The starting design is a nanobody (VHH), modelled against a VRR-NUC domain-containing protein from a Caldilineaceae bacterium. Residues are numbered sequentially along each chain, not by an antibody scheme.

Target sequence: MPRRAAKVDANQNEIVRAIRDAYGPHTVLDLSAVGGGCPDLLIGVRGKNLFAELKTATGKLTNDQIHFHDRWQGQLCVARSLDEVLRIIEMETI

Starting design: EVQLVESGGGVVQPGGSLRLSCVASRINDDDSKMAWYRQTPGNQRDWLATITSRGIINYADSVKGRFTVSRDNAKNTVYLQMNSLRPEDTALYYCRDELTGYWGQGTLVTVSS

Predicted starting complex, target first:
């Protein structure tokens, strides 16, 4: 497994673990292998579903991702840290 | 963090018009989705309209044909033009940055004779 792919997986795995620790074991689905601009995660908390696209602080969105964001009419966010993900979950479930 | 400030609310007669503004501290020109919502006391915030950085616009059925959303990227501003206003449009109106989850403080619109 390439080092870059492993780093992305590890960071995402740490975020997934933290969400499950905060909200329970059945609150996040890893979609990173789906493709077509699909966000990395689907988060289900307090009766809400939220797509979350995970990026590093400087990471750029691909054209497929921007295209998905433009057309998706449900809840979707872009987050660059665990703190951002957790903040967005709380704001969405108010 | 994105700071959002709505303005342009006020009191208007039925059938009247108002233009709301939402000034953001920044808008991502490459990937942004800005939205308008409204809320009456004791109810959830209702989604009204969304506009993306690529100019894709969607409206809730309740306001389609009466409300128009637009944006001015040079001013980091999103607008909601509200026409043919009805008493049921009375609400606190919010701007939201959908991809980051931040809300403005809201601007009050009252439609009454």
């Amino acid at each position: 497994m390439p080092r870059r792919a492993a780093k992305v997986d590890a960071n995402q795995n740490e975020i997934v673990r933290a969400i499950r620790d905060a909200y329970g074991p059945h609150t996040v689905l890893d979609l990173s292998a789906v493709g077509g601009g699909c966000p990395d995660l689907l988060i289900g908390v307090r009766g809400k579903n939220l797509f979350a696209e995970l990026k590093t602080a400087t990471g750029k969105l691909t054209n497929d991702q921007i295209h998905f964001h433009d057309r998706w009419q449900g809840q979707l966010c872009v987050a660059r840290s665990l703190d951002e993900v957790l903040r967005i979950i709380e704001m969405e479930t108010i | 963090e994105v700071q959002l400030v709505e303005s342009g609310g006020g009191v208007v007669q039925p059938g009247g018009s108002l233009r709301l503004s939402c000034v953001a501290s920044r808008i991502n020109d490459d990937d942004s989705k800005m939205a308008w919502y409204r809320q009456t006391p004791g109810n959830q915030r209702d989604w009204l309209a969304t506009i993306t950085s690529r100019g894709i616009i969607n409206y809730a059925d309740s306001v389609k044909g009466r409300f128009t959303v637009s944006r001015d990227n040079a001013k980091n501003t999103v607008y909601l033009q509200m026409n043919s206003l009805r008493p049921e449009d009375t609400a606190l109106y919010y701007c939201r940055d959908e991809l980051t989850g931040y809300w403005g403080q809201g601007t009050l619109v009252t439609v009454s004779s």

All three binder loops meet the target. In CDR1, Asp31 lies against target Leu61, Ile66 and His69, close to the like-charged Asp70, while Lys33 hydrogen-bonds to the backbone of target His69 and Trp72. CDR2 gathers Thr52, Arg54 and Ile56 around the target's helical Asp70. In CDR3, Leu99 rests on target strand residues Leu76 and Val78, pairing backbones with Val78. Binder Arg96 forms a salt bridge with target Glu92, and binder Thr100 and Tyr102 hydrogen-bond to target Arg87.

Every structure and every verdict on binding here is computed, not measured. Each design mutates the best one so far, called the working design, and is compared with it.

Q: Can you tell me whether Y102F improves or worsens binding to the target?

A: Neither; the prediction looks neutral. Binder Tyr102 lies against target Arg87 and Met91 and hydrogen-bonds to the arginine. Phenylalanine keeps the ring contacts but lacks the hydroxyl, which suggests that this hydrogen bond adds little. Tyr102 stays.

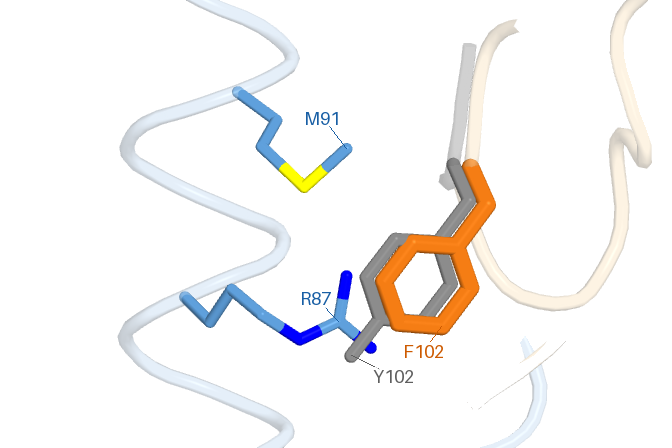
Y102F beside target Arg87 and Met91, with the old side chain in gray, the new one in orange and the target's residues in blue. Dashes in these pictures mark polar contacts in a single prediction; the discussion ignores those that don't recur across predictions.

Q: Would you expect N28F/N58R/G101A to loosen this binder's hold on the target?

A: No, the predicted hold tightens. Where Asn58 only grazed target Gln73, the longer arginine lies against it and hydrogen-bonds to the backbone of target Asp70. Gly101 brushed target Met91, whereas alanine settles on target Ile88. Position 28 makes no lasting contact either way, but nearby Asp29 and Asp31 gain salt bridges to target Lys60 and Arg80, respectively. Binder Arg96 loses a hydrogen bond to target Gln75, and Tyr102 leaves Met91. No single mutation can take the credit, and all three enter the working design.

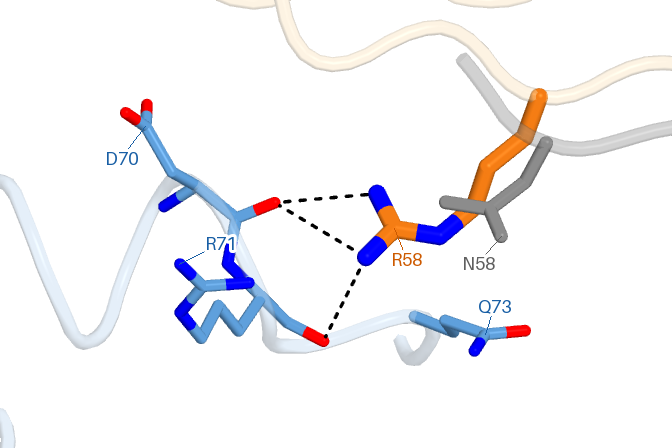
N58R with target Asp70, Arg71 and Gln73.

Q: Will the target be bound less tightly after R58M?

A: Yes, less tightly, according to the model. Methionine still reaches target Gln73 but cannot replace arginine's hydrogen bond to the target Asp70 backbone. Binder Asp29 also loses its bridge to target Lys60. Length alone seems insufficient at position 58, so Arg58 is kept.

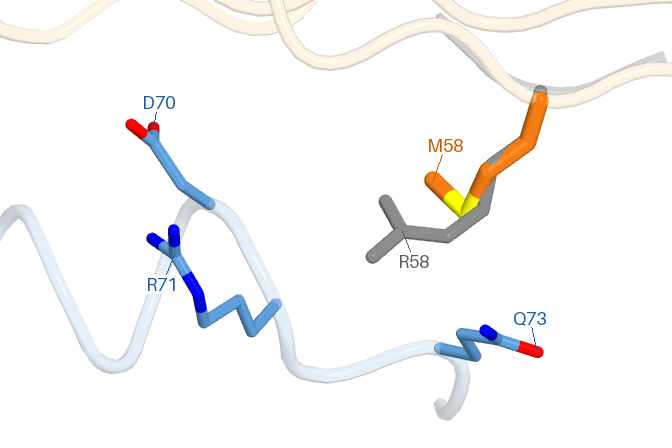
R58M with target Asp70, Arg71 and Gln73.

Q: Does binding to the target get worse or better with I57T/R58Q/A101P?

A: Much worse, the prediction says, and the binder can no longer be placed reliably. Ile57 had no persistent contact, but Arg58 engaged target Asp70 and Gln73, and Ala101 touched target Ile88. Glutamine gives up reach and charge, while proline restricts the backbone. Either could matter, but this design cannot separate them and is dropped.

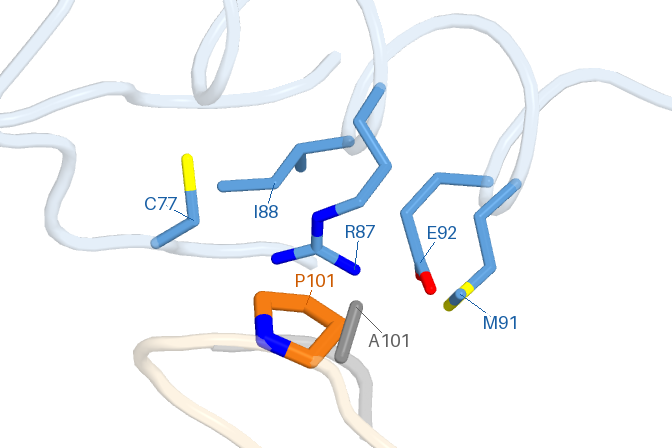
A101P with target Cys77, Arg87, Ile88, Met91 and Glu92.

Q: How does L99F compare with the working design?

A: It probably matches it in predicted binding. Phenylalanine preserves leucine's contacts with target Leu76 and Val78, including the backbone pairing, and also reaches target His69. Meanwhile, binder Asp29 and Asp31 lose their bridges to target Lys60 and Arg80. The site appears to have room for a ring, but with no net benefit, Leu99 stays.

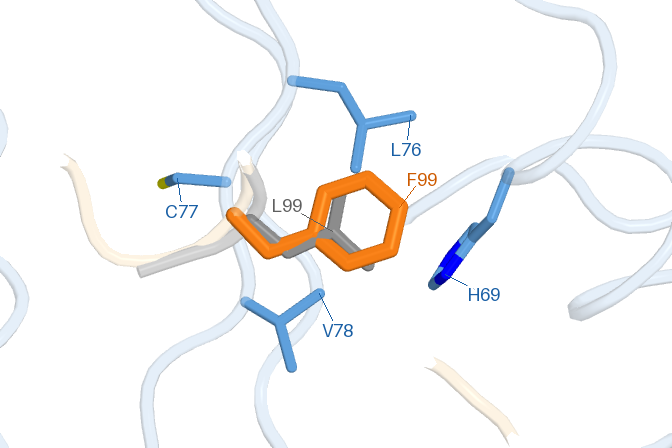
L99F with target His69, Leu76, Cys77 and Val78.

Q: Does D29F weaken or strengthen the binder's association with the target?

A: It strengthens the modelled association. Asp29 gives up its salt bridge to target Lys60, and the new phenylalanine finds no lasting partner. Its neighbour Phe28, however, now lies along the target loop of Thr58, Gly59 and Lys60. Binder Asp30 leaves target Ile66, and Asp31 loses its bridge to target Arg80. The gain is plausibly indirect, through a resettling of CDR1. D29F joins the working design.

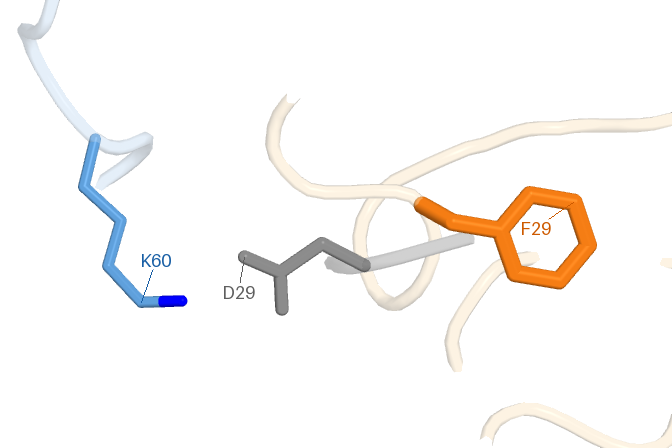
D29F with target Lys60.

Q: Can you tell me whether D31Y/L99M/A101R improves or worsens binding?

A: It greatly worsens predicted binding, leaving no trustworthy model of the complex. Binder Asp31 had been bridging to target Lys60 and touching Leu61 and Ile66, and tyrosine removes its charge. Methionine replaces the leucine on target Leu76 and Val78. Arginine puts bulk and positive charge where Ala101 only skimmed the target helix bearing Arg87. The blame cannot be divided, and none is kept.

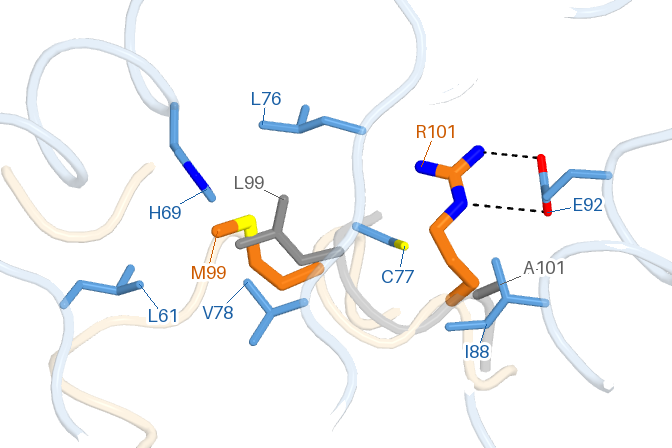
L99M and A101R with target Leu61, His69, Leu76, Cys77, Val78, Ile88 and Glu92.

Q: Would you expect S53D to loosen the binder's hold?

A: Yes, the computed hold loosens sharply. Ser53 hydrogen-bonds through its backbone to target Asp70, whereas aspartate keeps no stable contact. The binder shifts, and Phe28 comes off the target loop from Thr58 to Lys60. Repulsion between the neighbouring carboxylates is a likely cause. Ser53 remains.

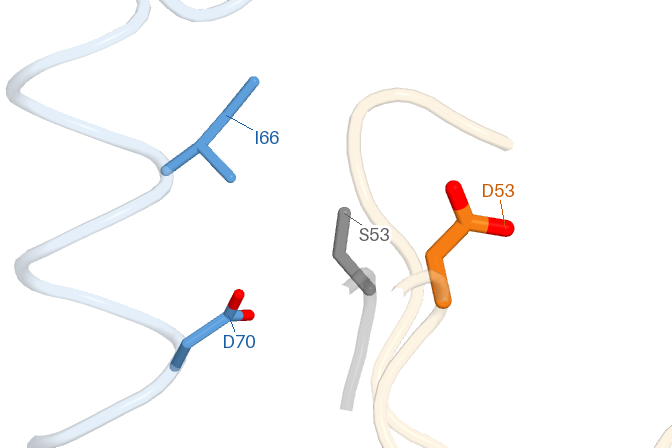
S53D with target Ile66 and Asp70.

Q: Will the target be bound less tightly after T100E?

A: Yes, weaker binding is predicted. Glutamate retains threonine's backbone hydrogen bond to target Arg87 and adds a salt bridge to target Arg80, while binder Ala101 gains a backbone bond to Arg87. But the new charge also sits near target Glu84, and that repulsion may outweigh the gains. Thr100 is kept.

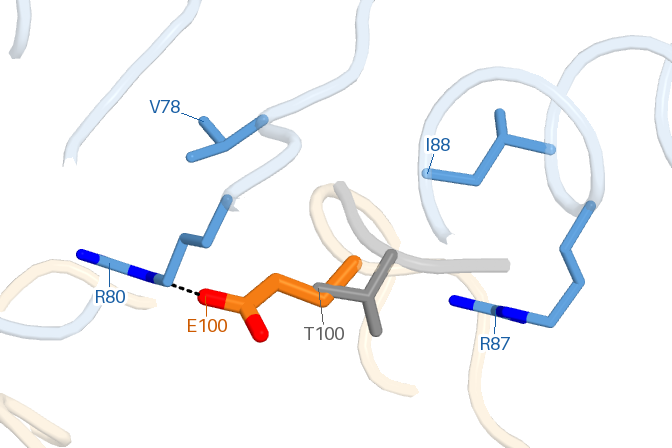
T100E with target Val78, Arg80, Arg87 and Ile88.

Q: Can you tell me, please, whether binding gets worse or better with I27L/K33R/I56L?

A: Worse, most likely, going by the model. Arg33 reproduces lysine's hydrogen bonds to the backbone of target His69 and Trp72. Leu27 still grazes target Ala57 but no longer Arg80. Leu56 only brushes target Asp70, which isoleucine rested against, and binder Arg54 loses its backbone bond to the same residue. A looser fit around Asp70 may be responsible, though no mutation is tested alone. All three are discarded.

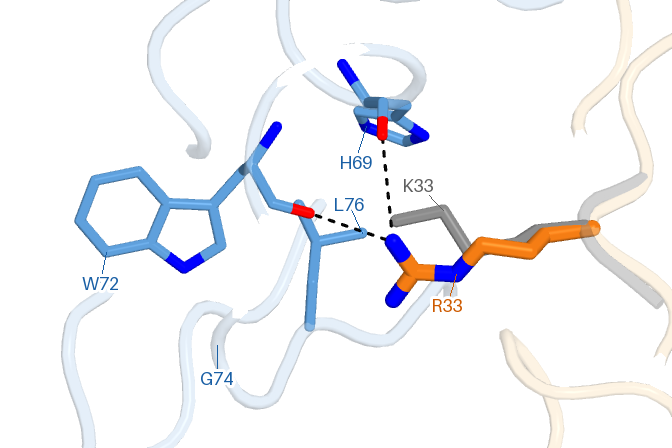
K33R with target His69, Trp72, Gly74 and Leu76.

Q: How does L99I measure up against the working design?

A: It probably falls short in predicted binding. Isoleucine keeps the contacts with target Leu76 and Val78, preserves the backbone pairing and even adds target Cys77, so the contacts do not explain the decline. Branching next to the backbone may suit this spot less well. Leu99 stays.

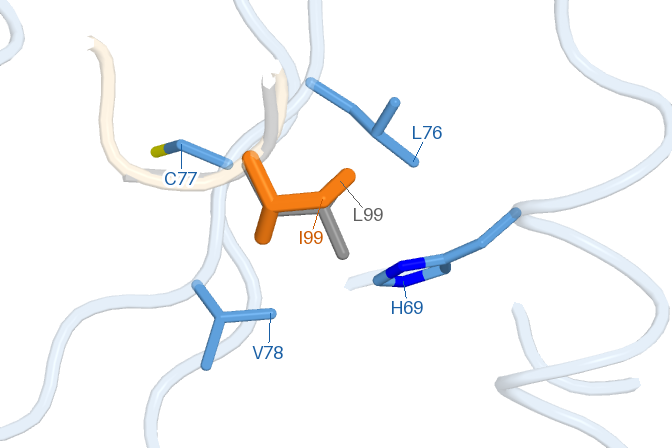
L99I with target His69, Leu76, Cys77 and Val78.

Q: Does A101P on its own weaken or strengthen the association?

A: It weakens it greatly in the prediction. Alanine only skims the target helix, while proline presses against Ile88, Met91 and Glu92 there and makes a backbone hydrogen bond to Arg87. Yet binder Thr100 loses its own backbone bond to Arg87, and binder Arg54 loses its bond to target Asp70. The rigid ring may distort CDR3, and it could account for the earlier result with I57T/R58Q/A101P. Ala101 remains.

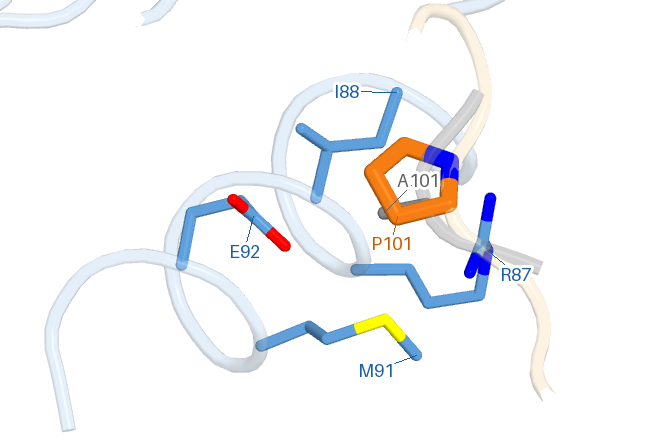
A101P with target Arg87, Ile88, Met91 and Glu92.

Q: Can you tell me whether D31E improves or worsens binding?

A: It improves predicted binding. Aspartate bridges to target Lys60 and touches Leu61 and Ile66. Glutamate lies along target Lys60 and Leu61, hydrogen-bonds to the Leu61 backbone and forms its salt bridge with target Arg80 instead. The extra methylene seems to carry the same charge to better partners, although binder Phe28 slips off target Gly59. D31E enters the working design.

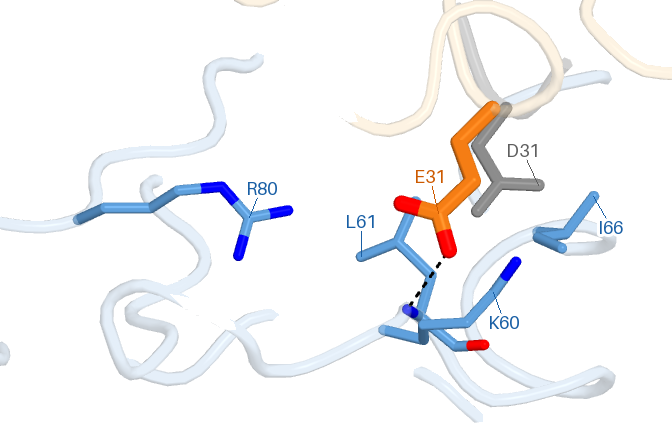
D31E with target Lys60, Leu61, Ile66 and Arg80.

Q: Would you expect R54L to loosen the binder's hold?

A: No, the predicted hold is about the same. Leucine gives up arginine's hydrogen bond to target Asn63, but keeps the contact with target Ile66 and the backbone bond to Asp70. It also settles against target His67 and Asp70. Nonpolar contact along this helix apparently compensates, so the positive charge looks dispensable. Arg54 stays.

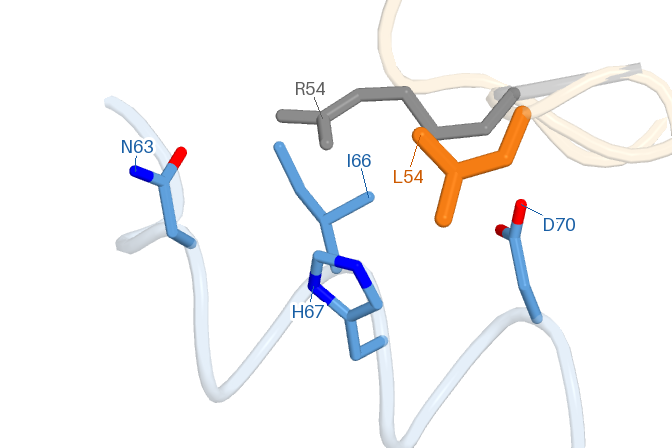
R54L with target Asn63, Ile66, His67 and Asp70.

Q: Will the target be bound less tightly after L99V?

A: Yes, the model expects a weaker grip. Valine still pairs with target Val78 and touches Cys77, but no longer reaches Leu76. Elsewhere, binder Ser53 gains a hydrogen bond to target Asp70 as Arg54 loses one, and Ala101 gains a backbone bond to target Arg87. Valine and isoleucine both branch next to the backbone, whereas leucine and phenylalanine branch further out, so shape may matter more than size. Leu99 is kept.

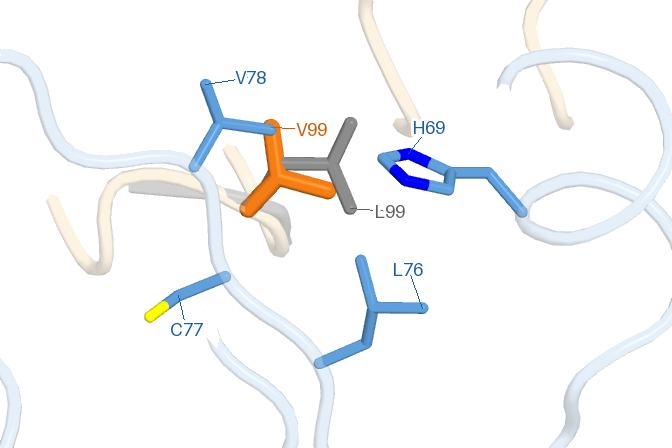
L99V with target His69, Leu76, Cys77 and Val78.

Q: Does binding get worse or better with E31K/I56H/R58H?

A: Far worse by prediction, with no dependable placement of the binder. Lysine reverses the charge of Glu31, which sat against target Lys60 and bridged to Arg80, so repulsion is plausible. The histidines also replace Ile56, on target Asp70 and Arg71, and Arg58, on target Gln73. Any of the three could contribute, and all are dropped.

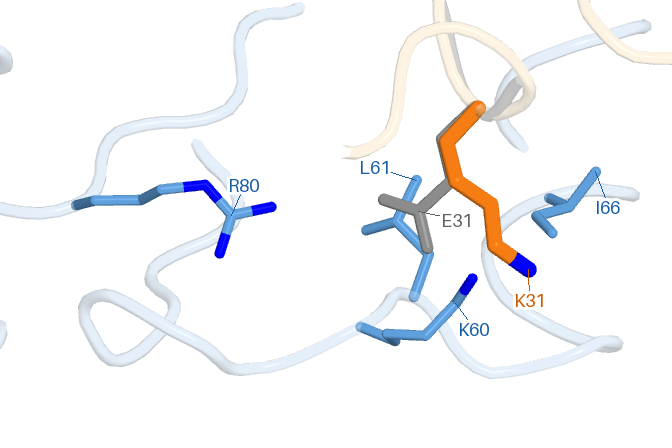
E31K, laid onto the working design's pose, with target Lys60, Leu61, Ile66 and Arg80.

Q: How does S53A/L99A/A101M compare with the working design?

A: It probably underperforms in predicted binding. Ala53 keeps serine's backbone bond to target Asp70. Ala99 still pairs with target Val78 but loses Leu76, while Met101 extends beyond target Ile88 to Cys77 and Glu92. Binder Arg26 also comes near the like-charged target Arg80. Shrinking position 99 is a reasonable suspect, though its effect is not isolated. The working design is unchanged.

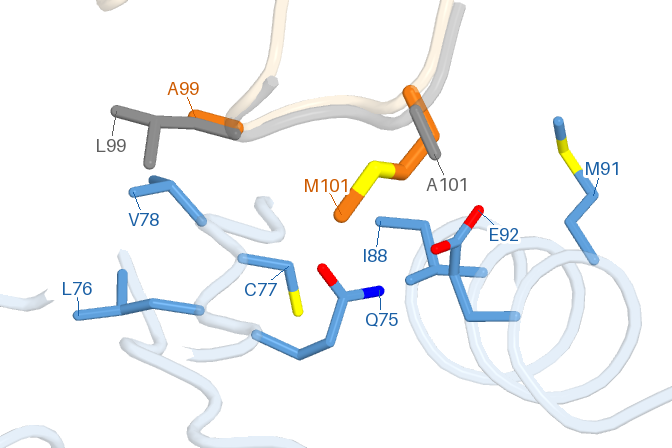
A101M and L99A with target Gln75, Leu76, Cys77, Val78, Ile88, Met91 and Glu92.

Q: Does F28W/D30S/R96I weaken or strengthen the association?

A: It weakens the computed association. Tryptophan covers the same target residues as Phe28, namely Thr58, Lys60 and Arg80. Serine abandons Asp30's salt bridge to target Lys60, and isoleucine abandons Arg96's bridge to target Glu92, with neither finding a new partner. Among other shifts, binder Glu31 leaves Lys60 and Arg54 loses its backbone bond to target Asp70. The missing charge pairs are a likely explanation, though their shares are unknown. None of these mutations is carried forward.

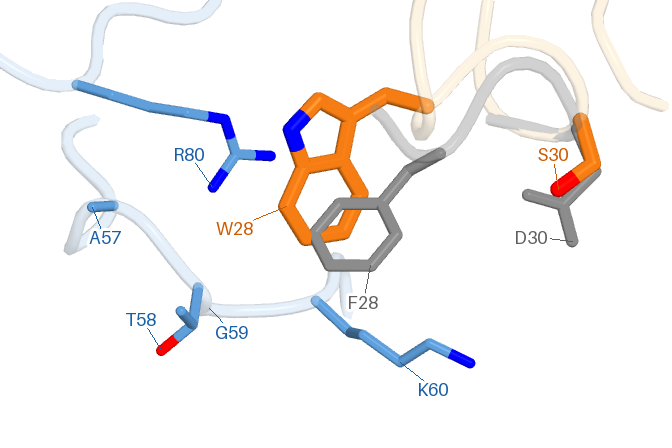
F28W and D30S with target Ala57, Thr58, Gly59, Lys60 and Arg80.

Q: Can you tell me whether T52S/R54S/R58D improves or worsens binding?

A: It worsens predicted binding. Ser52 keeps threonine's contact with target Asp70, and binder serines 52, 53 and 54 all hydrogen-bond to that residue. However, Ser54 loses arginine's contacts with target Asn63 and Ile66, and Asp58 no longer reaches target Gln73. Extra hydrogen bonds seem not to repay the loss of the long side chains, and the new negative charge may also hurt. The design is set aside.

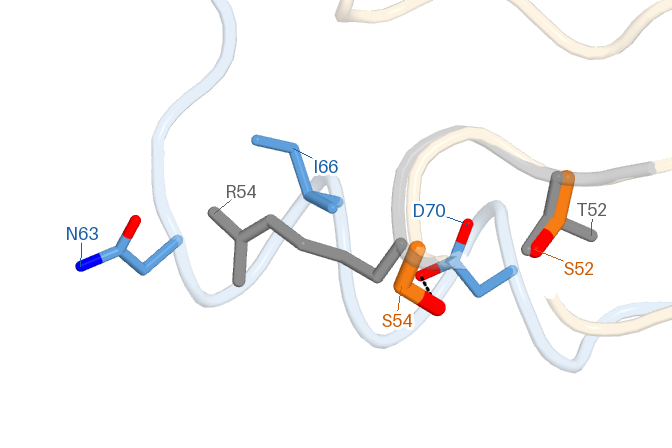
R54S and T52S with target Asn63, Ile66 and Asp70.

The best design overall carries N28F/D29F/D31E/N58R/G101A. It is predicted to bind far better than the starting design, and its interface is modelled with confidence.

Final design: EVQLVESGGGVVQPGGSLRLSCVASRIFFDESKMAWYRQTPGNQRDWLATITSRGIIRYADSVKGRFTVSRDNAKNTVYLQMNSLRPEDTALYYCRDELTAYWGQGTLVTVSS

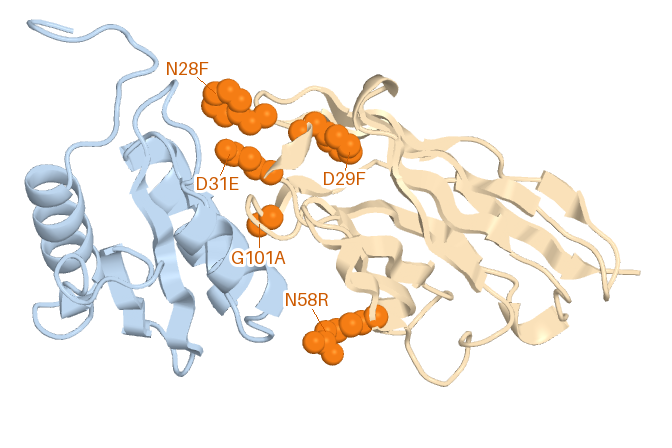
The whole final complex, with the target in pale blue, the binder in pale orange and the side chains that differ from the start as orange spheres.

So what does this target want from a binder? Around its basic Lys60 and Arg80, the predictions favor an aromatic ring and acidic side chains in CDR1. Binder Phe28 lies on that surface, supported perhaps by Phe29, while Asp30 pairs with Lys60. At position 31, glutamate does better than aspartate.

Along the target helix bearing Asp70, the favored designs keep Lys33 bonded to the target backbone and Thr52, Ser53 and Ile56 close around the aspartate. Position 54 accepts arginine or leucine against target Ile66, and position 58 prefers arginine to methionine beside target Gln73.

In CDR3, the predictions favor leucine or phenylalanine at 99, covering target Leu76 and pairing with Val78. They keep threonine at 100, a small alanine at 101 and Arg96 opposite target Glu92, with either tyrosine or phenylalanine at 102 against target Arg87.

The clearest things to avoid are aspartate at binder position 53 and proline at 101, followed by glutamate at 100 and isoleucine or valine at 99. In these models, an added contact is no guarantee of a gain, especially when it brings like charges together or disturbs a neighbour's backbone hydrogen bond.